The target is the phage major capsid protein from Hyphomicrobiales, possibly a single domain of it.

Target sequence: MVTFREKRVQEIVDDESLTTEEKIAKLREIESEARALQRAASESPMGDDDGLQGELRQVRMALDKLGAKEPKKGAASL

Starting binder sequence: SLPPADVRAVLRIISDYNILAKNASPEETRRYRREAAEIGIDHFGADRALFLFRAIRDRFERFAEETGNPADARYASILNDLIDEVIRLAN

Backbone model:
Amino acid sequence: MVTFREKRVQEIVDDESLTTEEKIAKLREIESEARALQRAASESPMGDDDGLQGELRQVRMALDKLGAKEPKKGAASL
Amino acid sequence: SLPPADVRAVLRIISDYNILAKNASPEETRRYRREAAEIGIDHFGADRALFLFRAIRDRFERFAEETGNPADARYASILNDLIDEVIRLAN
């Protein structure tokens, strides 16, 4: 079953009304939001992350296919 | 420290609200905010929802300052709005 997080990423990738740059911007926003949630969760150790790791992998794969360059080292590590 | 299941529940509430509210009208946003607060009250009770929302808001405020990431600030702002809504609904 595809989660709502995975549907959101795929919907952006498949949206023909968006330019490549618009797709990249939306995917980077999703990435930033997921990392913020991970930071808040990491202060309470847990095995289940509500699909955030899967979403981040899917976003990174989509960004790579669209030709996006990696963000600055410090920003990506935040 | 906060119980992991409680943190996970709060993070789901604010993540769902953030997604729904991104392109919502002001009327829809008020409805989604009330619904998110009601989920917290139903799950934790009003007093514990306030405690958890405040504690997790403080995490996001700290991370916003440390990272400069707008998403952390936005989640802190969402939690402030939910805290206000829980207070309004409980009284």

All structures and binding outcomes here are computed predictions, with no experiment behind them.

The first mutant changes binder Lys22 to Glu and Phe63 to Leu. Lys22, on helix 1, pairs with target Glu29 and Glu33 but lies near target Arg8; Phe63, on helix 3, rests against target Arg39, Ala40 and Glu43. The mutant is predicted to bind far better and becomes the baseline, the design that subsequent replacements build on. Glu22 forms a salt bridge with target Arg8, while Leu63 still meets Arg39 and Ala40. Turning repulsion into attraction probably helps, though neither replacement is tested alone.

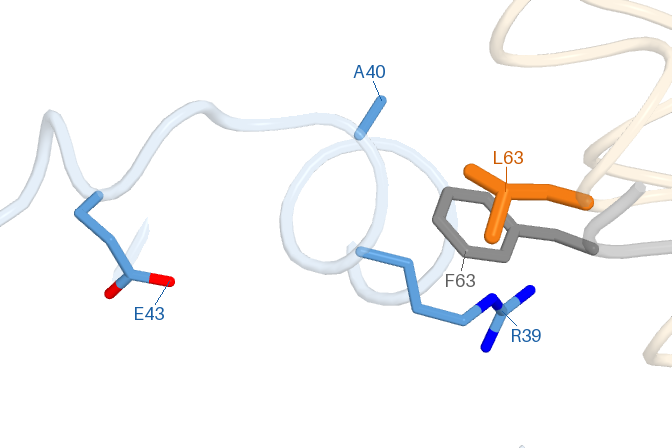
Phe63 to Leu beside target Arg39, Ala40 and Glu43, with the old side chain gray, the new one orange and target residues blue. The close-ups each come from a single predicted structure, whose polar contacts are dashed; the text goes by what most predictions agree on, which may be fewer bonds.

The next mutant changes Leu2 to Phe, Thr67 to Tyr and Asp72 to Lys. Leu2 has no lasting contact, whereas Thr67 touches target Arg39 and Asp72, on helix 4, pairs with its charge. The set is predicted to be very harmful and is dropped. No reliable binding arrangement emerges, plausibly because Lys72 repels that arginine and Tyr67 crowds it.

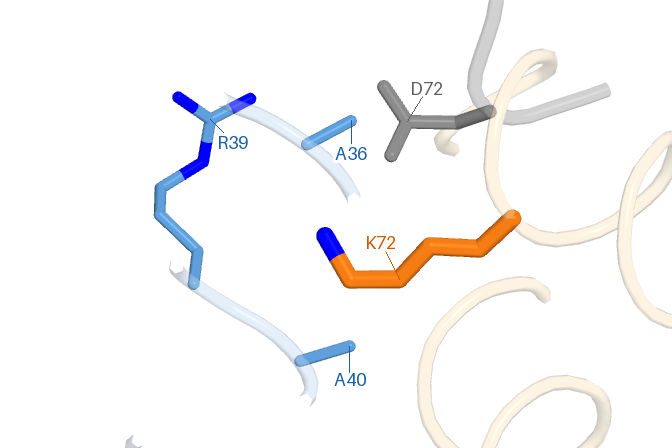
Asp72 to Lys near target Ala36, Arg39 and Ala40.

Leu2 to Phe returns with Arg8 to Gln and Asn23 to Met. Binder Arg8 grazes target Gly47, Asp48 and Asp49, and Asn23 grazes the target's Arg8. These replacements are predicted to be harmless, but the baseline stays. Gln8 settles against target Asp49 and binder Arg59 gains a hydrogen bond to target Ser44. The replaced side chains apparently contribute little here.

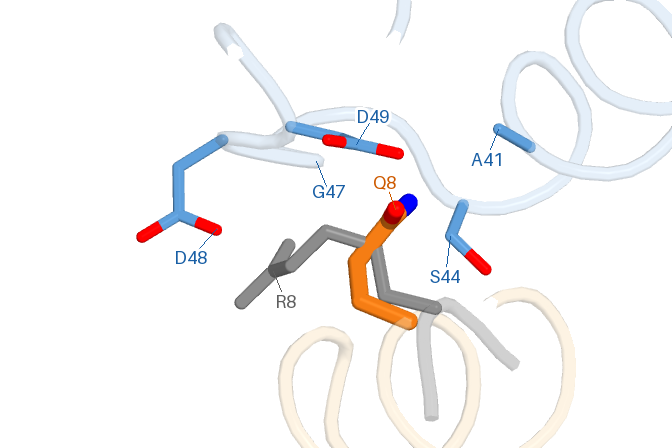
Arg8 to Gln beside target Gly47, Asp48 and Asp49.

On helix 1, a mutant changes Asn18 to Glu, Ile19 to Leu and Glu22 to Met. Asn18 hydrogen-bonds to target Glu33, Ile19 lies against target Phe4, Arg5 and Arg8, and Glu22 pairs with that Arg8. Predicted binding is far worse, and the mutant is discarded. Its placement is uncertain, but an acid facing target Glu33 and a lost salt bridge are likely costs.

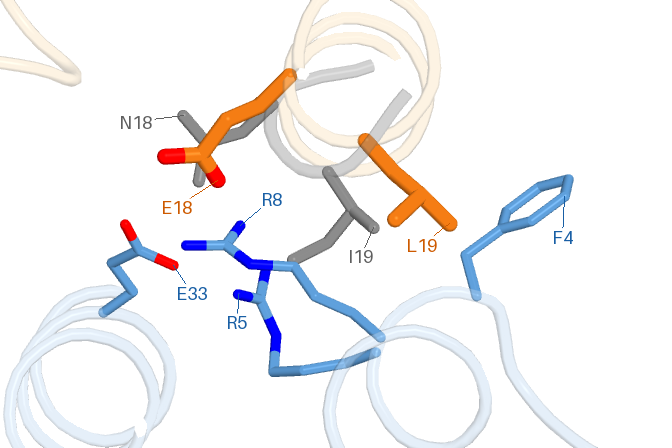
Ile19 to Leu and Asn18 to Glu near target Phe4, Arg5, Arg8 and Glu33.

Ser15 to Val, Thr67 to Ser and Tyr75 to Trp come next. Ser15 hydrogen-bonds to target Arg5, and Thr67 touches target Arg39. Tyr75, on helix 4, covers target Glu33, Ala36 and Leu37 and hydrogen-bonds to Arg5 and the Glu33 backbone. The combination is predicted to destabilize the complex greatly and is rejected. No dependable structure results; perhaps tryptophan is too large, and valine cannot supply serine's hydrogen bond.

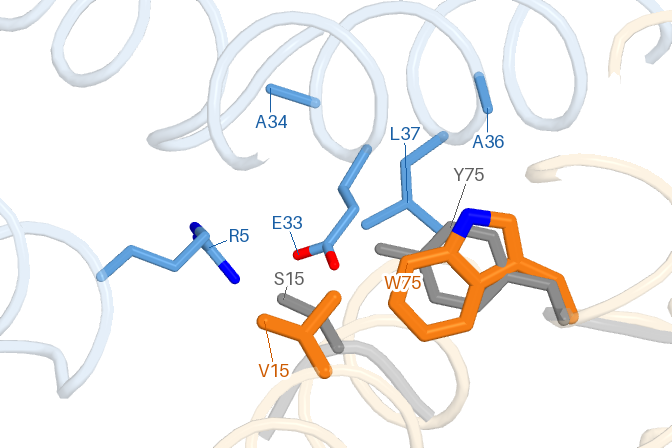
Tyr75 to Trp and Ser15 to Val near target Arg5, Glu33 and Leu37.

Another mutant pairs Tyr75 to Phe with Asn69 to Thr, replacing a loop residue that hydrogen-bonds to target Ser32. The predicted effect is neutral, leaving the baseline unchanged. Thr69 only brushes target Ser32 and Arg39, while Phe75 keeps the ring's packing without the hydrogen bonds. The tyrosine hydroxyl therefore seems dispensable.

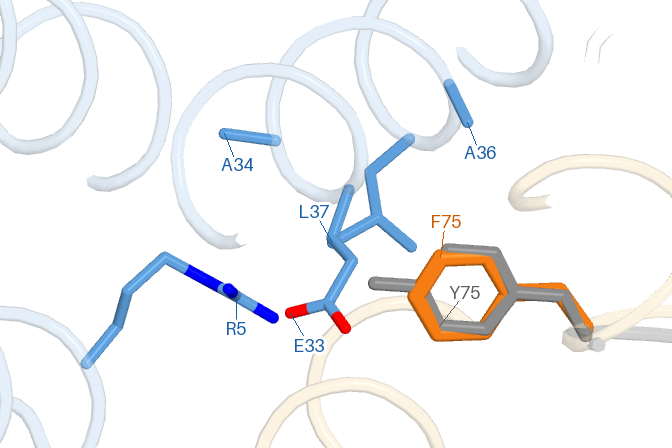
Tyr75 to Phe among target Arg5, Glu33, Ala36 and Leu37.

Tyr75 to Phe now accompanies Glu22 to Lys and Asn69 to Asp, at the positions contacting target Arg8 and Ser32. This mutant is predicted to bind far worse and is set aside. Asp69 bonds to target Ser32 and Arg39, and Lys22 regains target Glu29 and Glu33, but again sits near Arg8. Binder Arg12 and Asp16 lose target Glu55 and Phe4, respectively. Since Phe75 is tolerated elsewhere, renewed repulsion is the leading suspect.

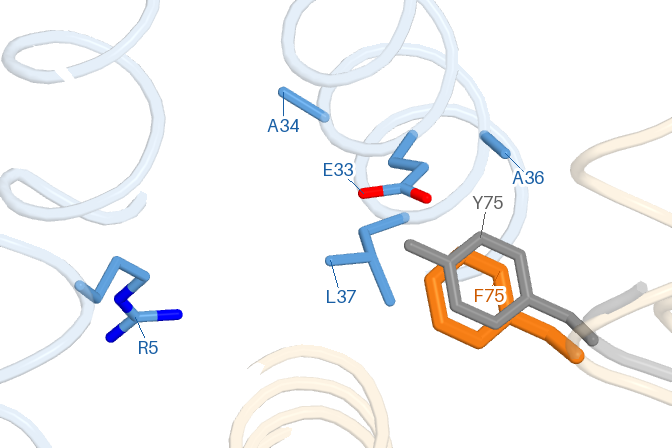
Tyr75 to Phe with target Glu33, Ala36 and Leu37.

The following replacements are Pro3 to Ala, Arg12 to Phe and Ile19 to Lys. Pro3 has no regular partner, Arg12 pairs with target Glu55, and Ile19 touches target Phe4, Arg5 and Arg8. They are predicted to be very harmful and are not kept. The binder finds no clear position, possibly because it loses a salt bridge and brings lysine toward the target's arginines.

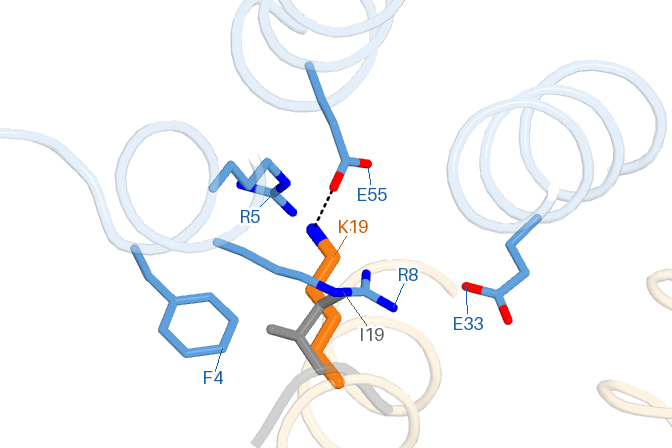
Ile19 to Lys near target Phe4, Arg5 and Arg8.

Helix 3 receives Arg59 to Lys and Phe60 to Asp. Arg59 hydrogen-bonds to the backbone of target Ala40, and Phe60 covers target Ala36 and Ala40. A large destabilization is predicted, so the baseline stands. No trustworthy complex emerges. Burying aspartate against alanines would cost it its surrounding water without offering a polar partner.

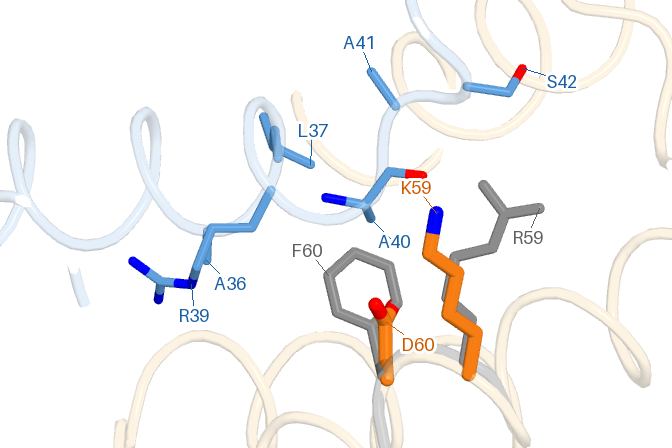
Arg59 to Lys and Phe60 to Asp, overlaid on the baseline pose near target Ala36 and Ala40.

A further mutant changes Glu22 to Gln, Thr67 to Ile and Asp72 to Val. Glu22 engages target Arg8, and the other two meet target Arg39. It is predicted to bind much worse and is dropped. Its contacts cannot be assigned, but removing the acidic partners of both arginines is a reasonable explanation.

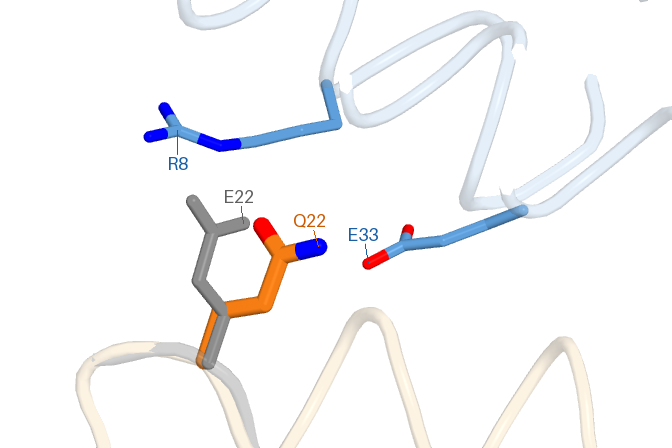
Glu22 to Gln, overlaid on the baseline pose near target Arg8 and Glu33.

Pro4 to Val, Leu11 to Val and Asp16 to Glu all fall on helix 1. Pro4 touches target Ser44, Leu11 target Leu37 and Ala41, and Asp16 target Phe4. Together they are predicted to be very harmful, and none is retained. The binding geometry is unresolved. Valine, shorter than leucine and less suited to helices, may weaken packing at position 11.

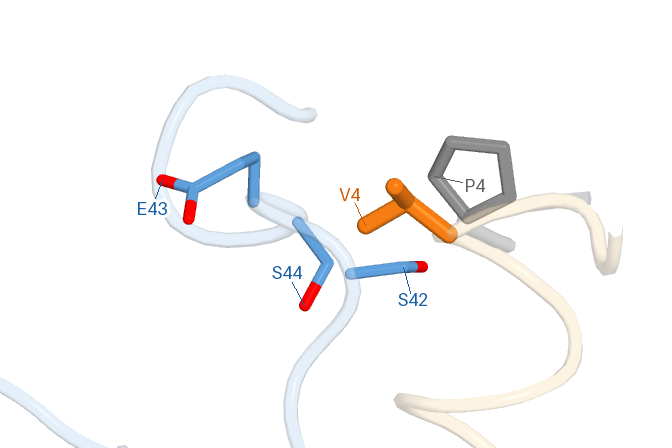
Pro4 to Val, overlaid on the baseline pose near target Ser42, Glu43 and Ser44.

Phe51 to Val and Asn69 to Glu next join Tyr75 to Phe. Phe51 has no stable target contact, Asn69 bonds to target Ser32, and Tyr75 covers target Glu33, Ala36 and Leu37. The mutant is predicted to bind better and becomes the baseline. Phe75 preserves the packing, and Glu69 skims target Ser32 and Arg39. Binder Arg12 now touches target Thr3, and Asp72 touches target Ala36. Attraction between Glu69 and target Arg39 may help, but no replacement can be credited individually.

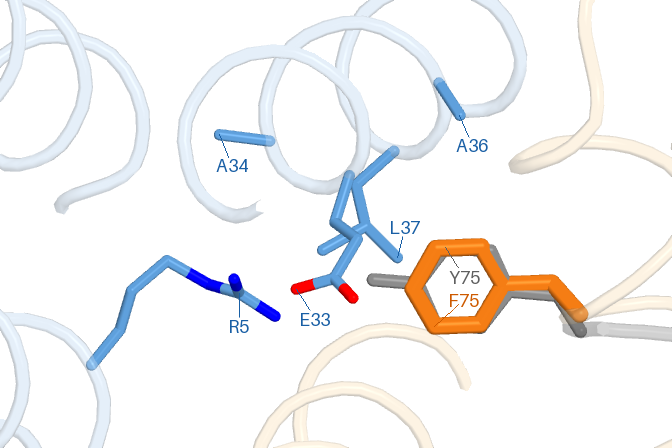
Tyr75 to Phe beside target Arg5, Glu33, Ala36 and Leu37.

This baseline receives Leu20 to Gly, Asn23 to Arg and Asp72 to Glu. Leu20 rests on target Phe4, Asn23 grazes target Arg8, and Asp72 meets target Ala36 and Arg39. The set is predicted to destabilize the complex severely and is discarded. Glu72 keeps its partners, but Gly20 and Arg23 make no lasting contact, and binder Arg12 and Asp16 lose target Thr3, Glu55 and Phe4. Glycine probably removes packing and loosens helix 1.

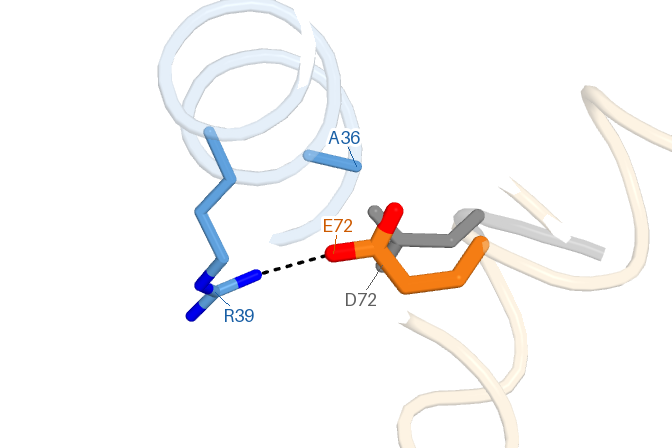
Asp72 to Glu beside target Ala36 and Arg39.

The next mutant changes Glu28 to Ala and Asp42 to Gly on helix 2, and Ile56 to Phe on helix 3. None of the old residues consistently touches the target. The replacements are predicted to be helpful and enter the baseline. Phe56 just reaches target Ala40. Binder Pro4 gains target Pro45 and Val7 gains target Ser44 and Met46, while Leu11 leaves target Leu37 and Ala40. Helix 1 may have shifted, though the replaced residues' own contacts do not explain the gain.

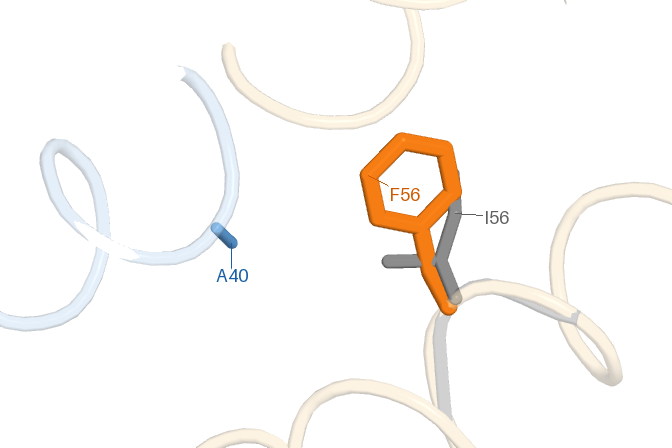
Ile56 to Phe near target Ala40.

Arg59 to Lys is then combined with Asp72 to Leu. Arg59 bonds to target Glu43, Ser44 and the Ala40 backbone, while Asp72 pairs with target Arg39. Predicted binding is worse, and the baseline holds. Lys59 keeps the Ser44 bond and Ala40 packing, and Leu72 touches only target Ala36. Losing both salt bridges and the backbone hydrogen bond likely accounts for the decline.

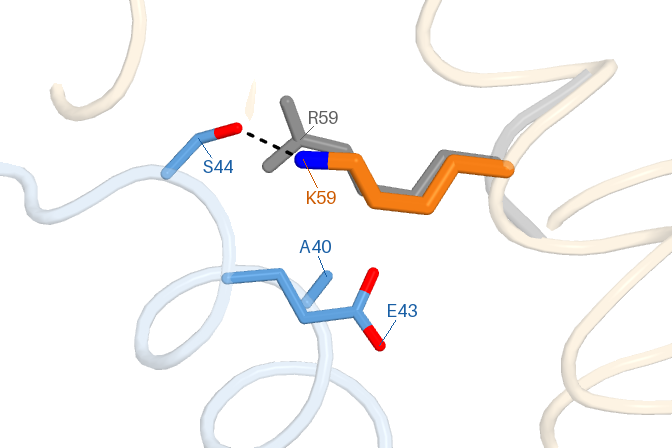
Arg59 to Lys beside target Ala40, Glu43 and Ser44.

Another mutant carries Asn18 to Asp, Leu63 to Pro and Glu69 to Lys. Asn18 hydrogen-bonds to target Arg5 and Glu33, Leu63 lies on target Arg39 and Ala40, and Glu69 skims target Ser32 and Arg39. It is predicted to bind far worse and is rejected. No convincing placement appears. Proline may break helix 3, and both new charges could face like charges on the target.

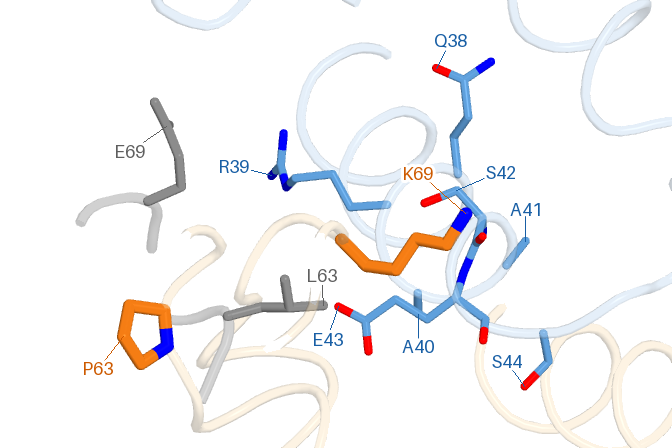
Glu69 to Lys and Leu63 to Pro, overlaid on the baseline pose near target Arg39 and Ala40.

Pro4 to Arg, Asn18 to Leu and His43 to Arg follow. Pro4 rests on target Pro45 and Met46, Asn18 links target Arg5 and Glu33, and His43 has no regular partner. The combination is predicted to be harmful and is left behind. Arg4 only grazes target Ser44, Leu18 touches target Glu33 without hydrogen bonding, and binder Arg8 and Leu11 lose target Met46. Both the lost bonds and the poorer loop packing could contribute.

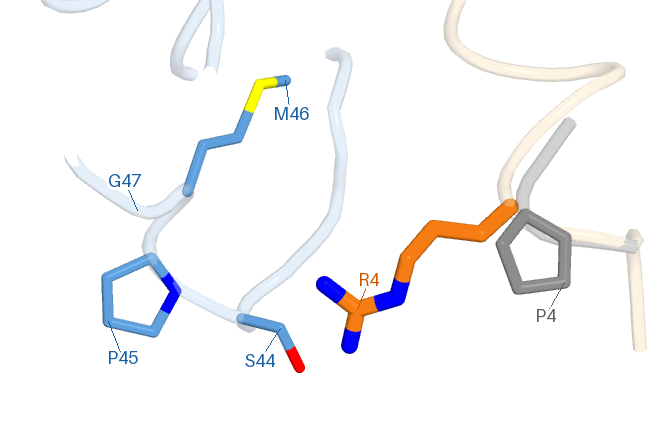
Pro4 to Arg near target Ser44, Pro45 and Met46.

The next set is Asp16 to Asn, Asn18 to Tyr and Asp72 to Gln. Asp16 touches target Phe4, Asn18 bonds to target Arg5 and Glu33, and Asp72 pairs with target Arg39. A large destabilization is predicted, and the set is dropped. Asn16 keeps its contact, but Tyr18 loses target Arg5 and Gln72 gives up the salt bridge. Binder Glu69 takes over target Arg39, apparently without making up for these losses and reduced contact with target Met46.

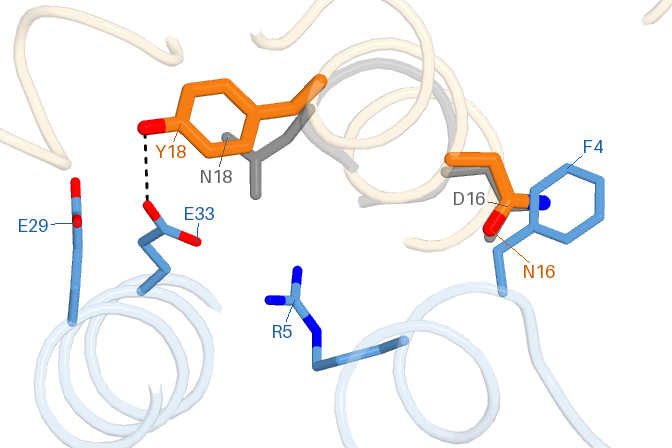
Asn18 to Tyr and Asp16 to Asn near target Phe4, Arg5 and Glu33.

A further mutant changes Pro4 to Ile and Ser15 to Gln. Pro4 meets target Pro45 and Met46, while Ser15 hydrogen-bonds to target Arg5 and touches Leu37. It is predicted to bind much worse and is not adopted. Ile4 retains only target Met46, Gln15 loses the hydrogen bond, and binder Val7 and Arg8 let go of that methionine. The larger side chains may keep helix 1 from seating closely.

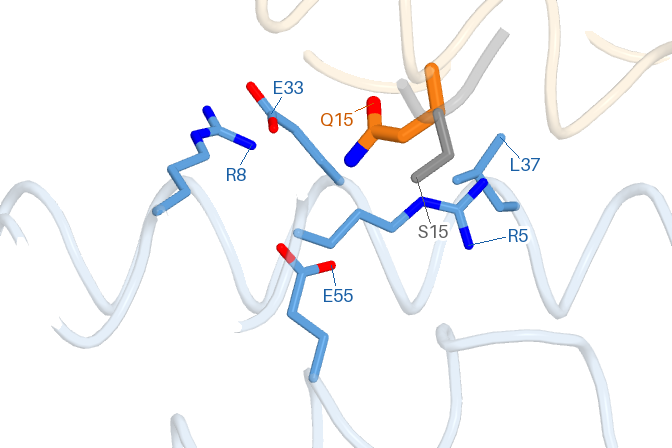
Ser15 to Gln near target Arg5 and Leu37.

The best design overall, predicted to bind far better than the start, carries Lys22 to Glu, Glu28 to Ala, Asp42 to Gly, Phe51 to Val, Ile56 to Phe, Phe63 to Leu, Asn69 to Glu and Tyr75 to Phe.

Final binder sequence: SLPPADVRAVLRIISDYNILAENASPEATRRYRREAAEIGIGHFGADRALVLFRAFRDRFERLAEETGEPADARFASILNDLIDEVIRLAN

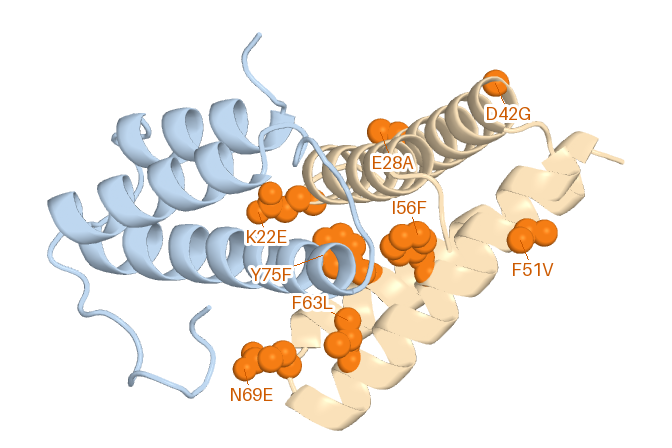
The final complex, with the target pale blue, the binder pale orange and side chains that differ from the start as orange spheres.

The predictions favor a binder that covers target Ala36, Leu37 and Ala40 with nonpolar side chains, here Ile14, Phe60, Leu63 and Phe75. Along helix 1, they favor hydrophobic Ile19 and Leu20 against target Phe4, and Pro4, Val7 and Leu11 against the target loop around Met46. Compact polar residues suit the space between, with Ser15 bonding to target Arg5 and Asn18 to target Arg5 and Glu33.

Around this core, the favored charges complement the target's: acids at binder positions 22 and 72 for target Arg8 and Arg39, and arginines at 12 for target Asp50 and Glu55, at 59 and 62 for target Glu43, and at 74 for target Glu29 and Glu33. Because replacements come in groups, these individual preferences are inferences. On that basis, the predictions favor avoiding positive charge near the target's arginines, acid against its alanines, bulky residues at binder positions 15 and 18, and glycine or proline in place of helical packing residues such as Leu20 and Leu63.